Biochemist: The target is a PqqD family protein from unclassified Theionarchaea, possibly just one domain of it. What is the site like?

Structural biologist: Mostly helical, with some strand and loop, and it mixes hydrophobic side chains with many acidic ones. All structures and outcomes here are computational predictions, so effects on binding are plausible guesses rather than measured results.

Biochemist: The target sequence is: MEHDYKPKKTDRLISREEDENLLIFDPDTGSIKVLNETAALIWNSIDEKNSVKDIVDIICRENPDEDRKTIEEDVLRFLRDLQEHSYIEE

The starting binder, a nanobody numbered sequentially along its chain, is: QVQLVEYGGGSVQAGGYLRLSCVASGSISDFVAMGWYRQAPGKERELVASIGRLGKTDYADSVKGRFTISRDNAKNTVYLQMNSLKPEDTAVYYCAAQPSYLSTERYWGQGTQVTVSS

This is the structural model for those sequences.
């Protein structure tokens, strides 16, 4: 996944904030996924305008004591998981 | 396949302390979160504390200020420091690992008994 890639959420998904978590409902499969605070921040940063690099920058800003390479790996893993579930467009 | 083994359980008197450790057979940096759950007899398993890959911690209200979760990636170990123990902390404590942000399943340890007597 290239750093200048701009992910787009799959339109069918419905999301809702619950406490410090975010729920993603897929009406086609009936699946519900629960995102923790970090995953929710990444998900909310997917807006067709932010590139992968921009998303990493956002997470780095919210986690100033964490190593950028670690954050980058974490963001890329999540984005790959989203692609595998068809939660973002290829 | 990942295996988690808990250590450090035992019996203590109220007001005492224990430190649990959870050693993973693989790299704990591969998990997006690790944590501790507990289950008292006749009750559902509940989250006690979790630590995310980026260091974000979360605690059950009943343990805030008394318990501290931490990790050591080099030793593939997650710790739970339990201070000011109370009889209601008596439970089997389970280590858990979340392999991805979208996973609904966790890897679980076998559990370790913590008993706090009055």
């Amino acid at each position: 996944m290239e750093h200048d890639y701009k992910p787009k959420k799959t339109d069918r998904l419905i999301s809702r904030e619950e406490d410090e978590n975010l729920l993603i409902f897929d009406p086609d499969t009936g699946s519900i996924k629960v995102l923790n605070e970090t995953a929710a921040l990444i998900w909310n940063s997917i807006d067709e305008k932010n590139s992968v690099k921009d998303i990493v920058d956002i997470i780095c800003r919210e986690n100033p004591d964490e190593d950028r390479k670690t954050i980058e790996e974490d963001v890329l893993r999540f984005l790959r998981d989203l692609q595998e579930h068809s939660y973002i467009e290829e | 396949q990942v295996q988690l083994v808990e250590y450090g359980g035992g019996s203590v008197q109220a007001g005492g302390y224990l430190r649990l450790s959870c050693v993973a057979s693989g790299s704990i940096s591969d998990f997006v979160a690790m944590g501790w759950y507990r289950q008292a007899p006749g009750k559902e398993r509940e989250l006690v504390a979790s630590i995310g890959r980026l260091g974000k911690t979360d605690y059950a209200d009943s343990v805030k200020g008394r318990f501290t979760i931490s990790r050591d990636n080099a030793k593939n170990t997650v710790y739970l420091q339990m201070n000011s123990l109370k009889p209601e902390d008596t439970a089997v404590y389970y280590c858990a690992a979340q392999p991805s942000y979208l996973s609904t399943e966790r890897y679980w340890g076998q559990g370790t008994q913590v008993t706090v007597s009055s």

The first mutant changes the binder's L to W at position 54, in CDR2, and Y to F at position 101, in CDR3.

Structural biologist: It ranks worse than the start. L54 touches target I71, while Y101 lies against target N36, A39, D74 and F78 and hydrogen-bonds to D74. Phenylalanine lacks the hydroxyl, which may matter, but the mutant has no reliable placement to show new contacts.

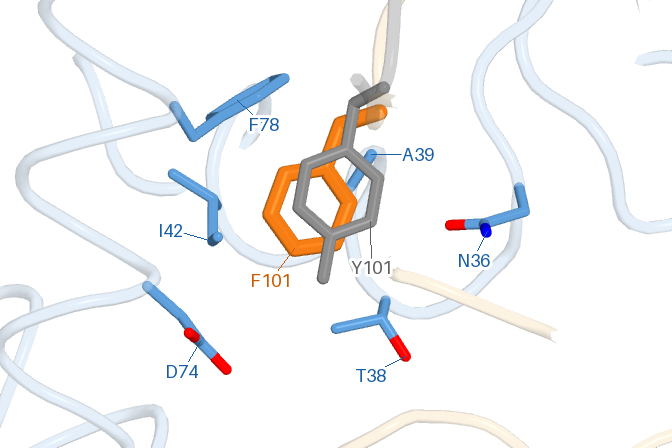
Y to F at position 101 near target D74 and F78, with the old side chain gray, the new orange and target residues blue. Only one of the repeated predictions is pictured each time, with dashes for its possible hydrogen bonds; the text follows the consensus of the predictions, so the two can differ.

Biochemist: What about S to R at position 29, in CDR1, with Y to L at position 101?

Structural biologist: That is expected to hurt. S29 grazes target R77, so arginine might be repelled, and leucine gives up tyrosine's ring and hydroxyl. The pose is uncertain, so both explanations are inferences.

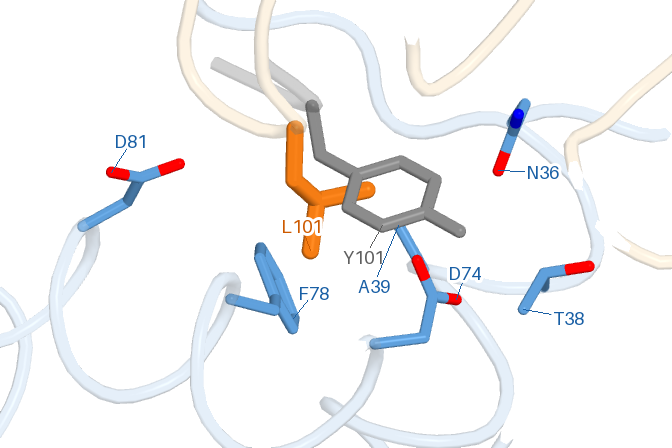
Y to L at position 101, laid onto the earlier pose, near target D74 and F78.

Biochemist: And S to H at position 100 with L to R at position 102?

Structural biologist: It also ranks worse, with no dependable pose. S100 only brushes target D81, but L102 nestles among target K33, F78, D81, L82, H85 and Y87. That partly greasy patch may suit a charge poorly.

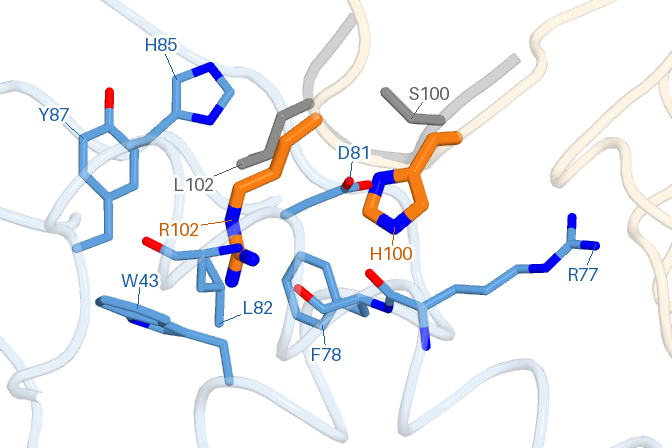
S to H at position 100 and L to R at position 102, laid onto the earlier pose, near target F78, D81 and L82.

Biochemist: R to K at position 53 with L to H at position 54?

Structural biologist: The pair is expected to hurt. R53 forms a salt bridge with target D74, despite sitting near R77. Lysine keeps the charge with different geometry, and histidine is a more polar partner for target I71. Neither can be confidently placed.

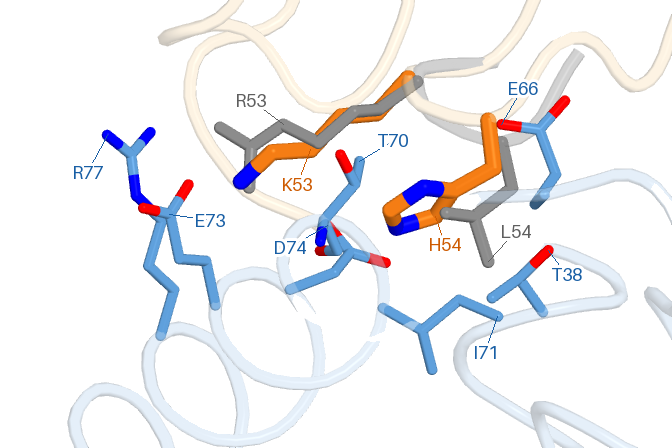
R to K at position 53 and L to H at position 54, laid onto the earlier pose, near target I71 and D74.

Biochemist: Y to F at position 101 with L to M at position 102?

Structural biologist: This ranks worse, so the start remains the running best. The hydroxyl facing target D74 goes, and flexible methionine may fit less snugly against target F78 and L82, though the binding mode is unresolved.

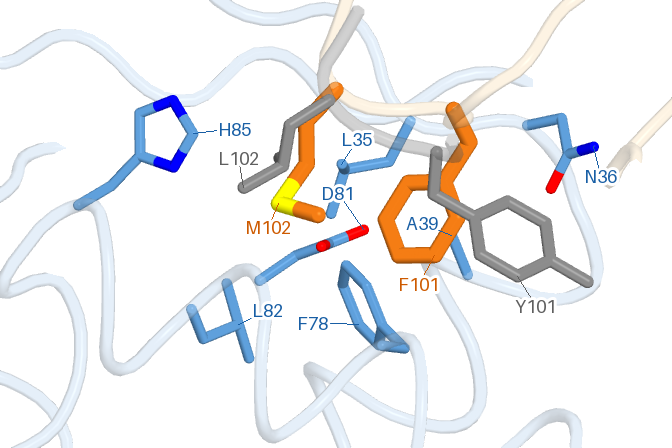
Y to F at position 101 and L to M at position 102, laid onto the earlier pose, near target F78 and L82.

Biochemist: L to W at position 54 with K to R at position 56?

Structural biologist: This ranks better and becomes the running best. Where leucine met only target I71, the broad tryptophan ring also covers T38, I42, I59, N63, E66 and D74, hydrogen-bonding to D74. R56 keeps lysine's salt bridge with target E37, rests against it, and adds a hydrogen bond to target N63. Either change could contribute, and W54 seems less likely to explain the first mutant's result.

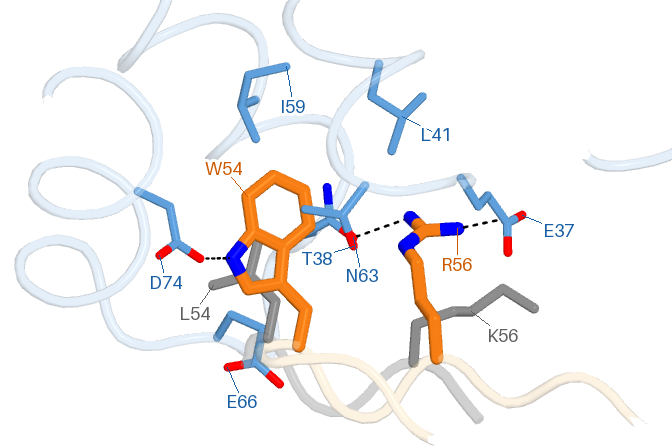
L to W at position 54 and K to R at position 56, near target E37, I59, N63 and D74.

Biochemist: On that background, V to Y at position 32, in CDR1, with Y to F at position 101?

Structural biologist: It ranks far worse and has no trustworthy pose. V32 skims target N36 and R77, where a ring may be too bulky, and Y101 still has a hydrogen bond with target D74 to lose.

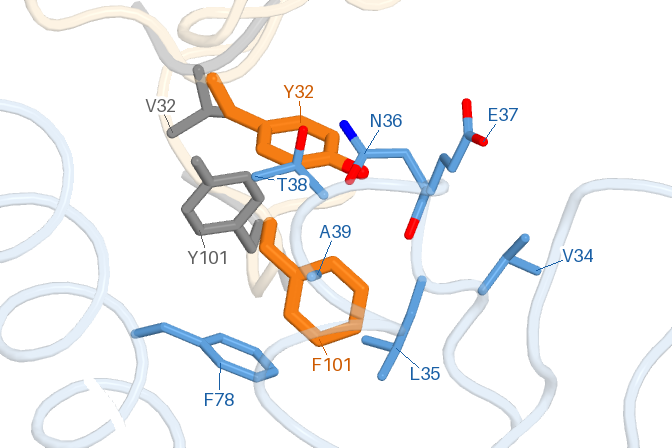
V to Y at position 32 and Y to F at position 101, laid onto the earlier pose, near target N36 and F78.

Biochemist: D to R at position 30 with V to Y at position 32?

Structural biologist: Those are expected to hurt badly. D30 has a backbone hydrogen bond with target R77, and arginine would bring a like charge nearby. Crowding at 32 is another possibility, but the placement is too uncertain to tell.

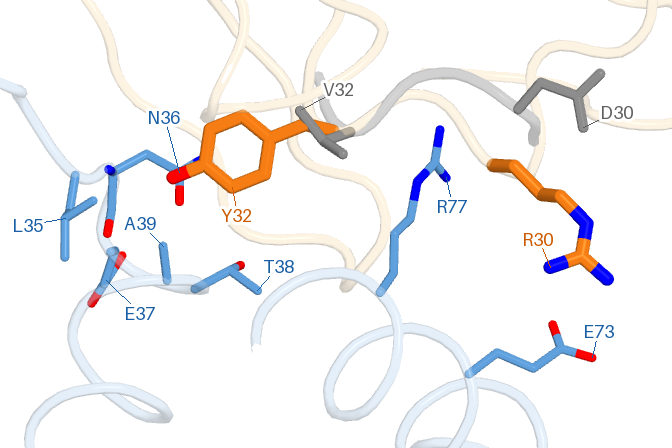
D to R at position 30 and V to Y at position 32, laid onto the earlier pose, near target N36 and R77.

Biochemist: R to L at position 53 with Y to F at position 101?

Structural biologist: The mutant ranks far worse. It removes both R53's salt bridge and Y101's hydrogen bond to target D74, perhaps leaving that acid short of partners. No convincing pose emerges.

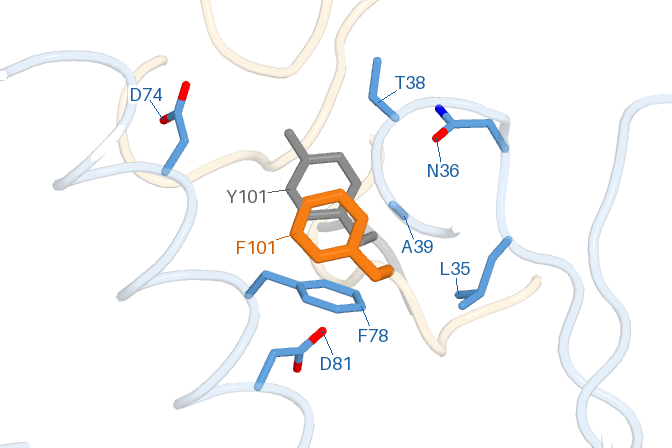
Y to F at position 101, near target T38, D74 and F78.

Biochemist: P to Y at position 99 with L to F at position 102?

Structural biologist: They are expected to hurt considerably, and the pose is doubtful. P99 makes a backbone hydrogen bond with target R77 and may stiffen CDR3. Phenylalanine could also overfill leucine's place beside target F78 and L82.

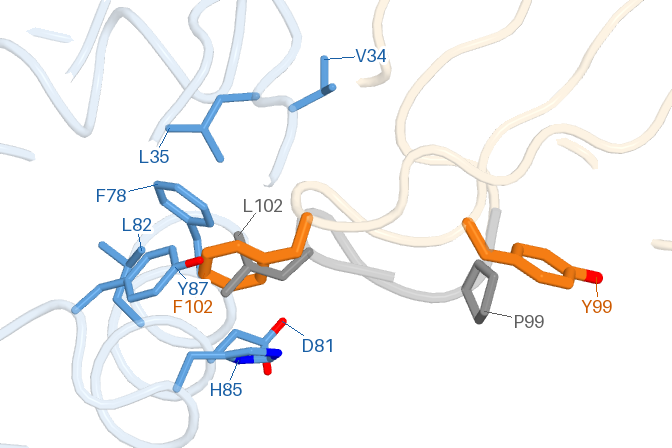
P to Y at position 99 and L to F at position 102, near target F78, L82 and H85.

Biochemist: D to E at position 30 with G to D at position 55?

Structural biologist: Together they are expected to help, giving a new running best. E30 keeps the backbone hydrogen bond with target R77. G55 hardly reached target E66, and D55 puts a like charge near it, so these contacts don't explain the gain. Shifts elsewhere might: R53 gains contact and a backbone hydrogen bond with target T38 and is no longer close to R77. Y101 now leans on R77 and loses its hydrogen bond to D74.

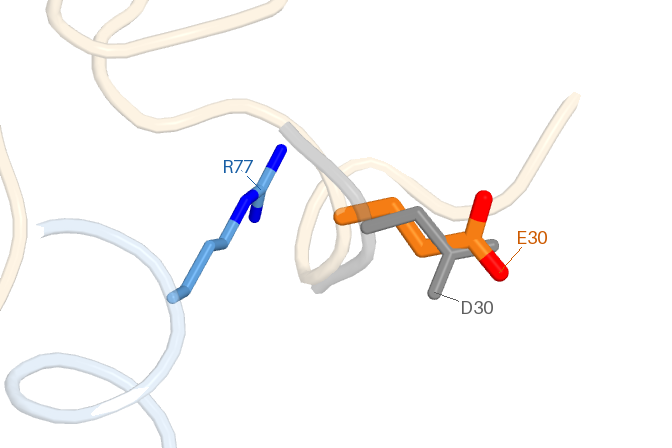
D to E at position 30, beside target R77.

Biochemist: V to Y at position 32 with R to L at position 53?

Structural biologist: That ranks far worse, without a credible pose. R53 now engages target T38 and D74, and leucine cannot keep the salt bridge. Tyrosine may again crowd target N36.

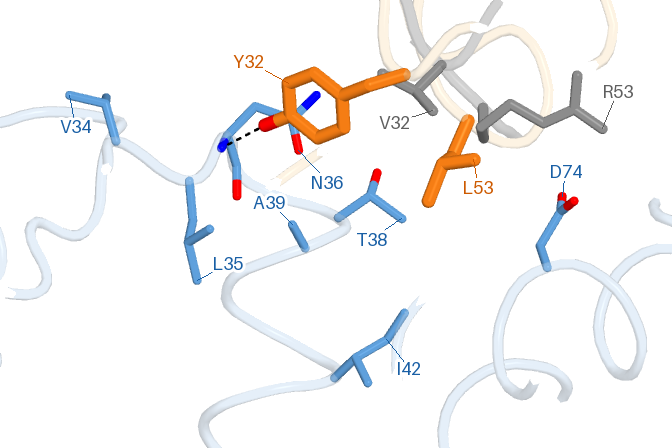
V to Y at position 32 and R to L at position 53, near target N36, T38 and D74.

Biochemist: D to G at position 55 with L to M at position 102?

Structural biologist: This is expected to hurt greatly, although it removes the like charge near target E66. Methionine may match target F78 and L82 poorly, or glycine may loosen CDR2. The uncertain pose cannot separate these.

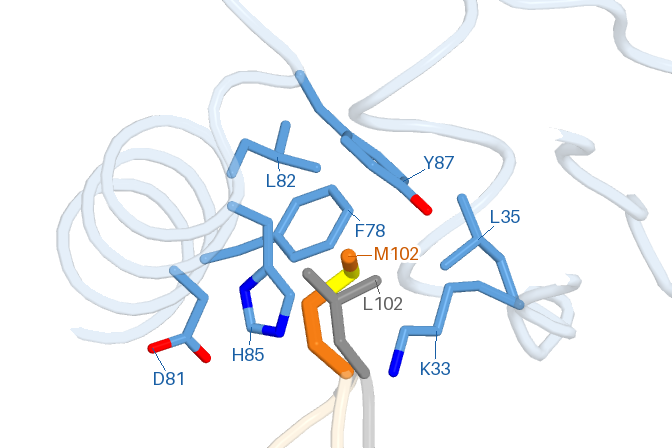
L to M at position 102, near target F78, L82 and H85.

Biochemist: S to D at position 100 with Y to F at position 101?

Structural biologist: It ranks better and takes over as the running best. Serine scarcely met target R77 and D81, whereas aspartate forms a salt bridge with R77, despite the like charge of D81. F101 keeps tyrosine's contacts with target T38, A39, R77 and F78. Unlike in earlier mutants with F101, the hydrogen bond to D74 is already gone, so the hydroxyl may now be dispensable.

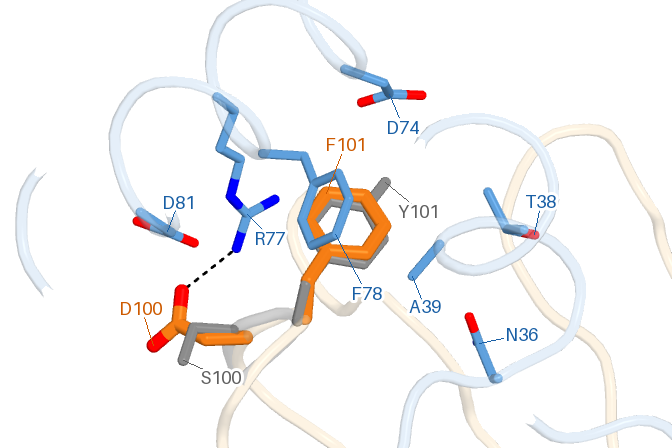
S to D at position 100 and Y to F at position 101, near target R77, F78 and D81.

Biochemist: V to Y at position 32 with L to M at position 102?

Structural biologist: The combination ranks far worse and cannot be placed reliably. It may crowd target N36 while disturbing leucine's fit against target F78 and L82.

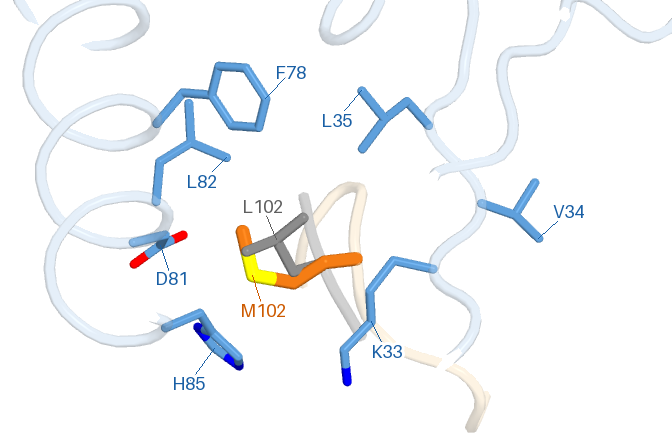
L to M at position 102, laid onto the earlier pose, near target K33, F78 and L82.

Biochemist: V to Y at position 32 with L to W at position 102?

Structural biologist: These are expected to hurt severely, again with the pose unsettled. Both enlarge compact side chains, by target N36 and F78 respectively, so either may lack room.

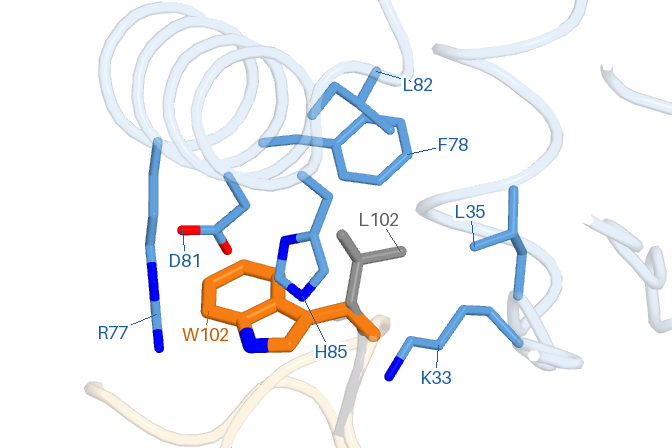
L to W at position 102, laid onto the earlier pose, near target F78, L82 and H85.

Biochemist: Which design is best overall?

Structural biologist: The one carrying E30, W54, D55, R56, D100 and F101. It ranks far better than the start, with moderate confidence in its predicted interface. Its sequence is: QVQLVEYGGGSVQAGGYLRLSCVASGSISEFVAMGWYRQAPGKERELVASIGRWDRTDYADSVKGRFTISRDNAKNTVYLQMNSLKPEDTAVYYCAAQPDFLSTERYWGQGTQVTVSS

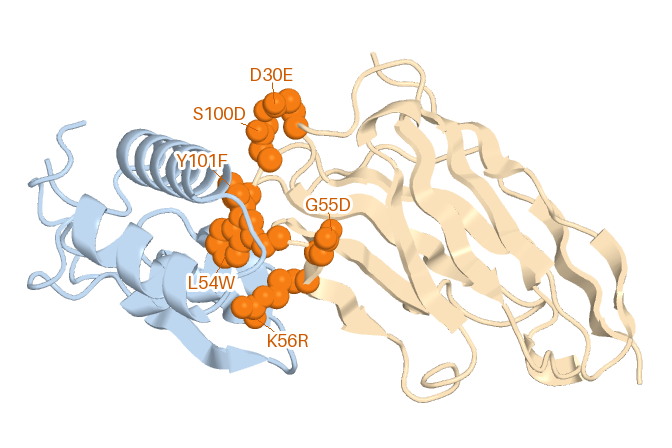
The final complex, with the target pale blue, the binder pale orange and side chains differing from the start as orange spheres.

Biochemist: So what does this target want from a binder?

Structural biologist: The predictions favor arginines at binder positions 53 and 56, pairing with target D74 and E37, and tryptophan at 54, spreading over target I42, I59 and I71. Target R77 takes an acid at binder position 100 and backbone hydrogen bonds with E30 and P99. Against target F78, they favor leucine at 102 and an aromatic ring at 101, with its hydroxyl kept while it bonds to D74. Binder D55 is tolerated near target E66, for unclear reasons.

They disfavor tyrosine at 32, arginine at 29 or 30, and replacing R53, P99 or L102. Every change came paired with another, so each single-position preference remains an inference.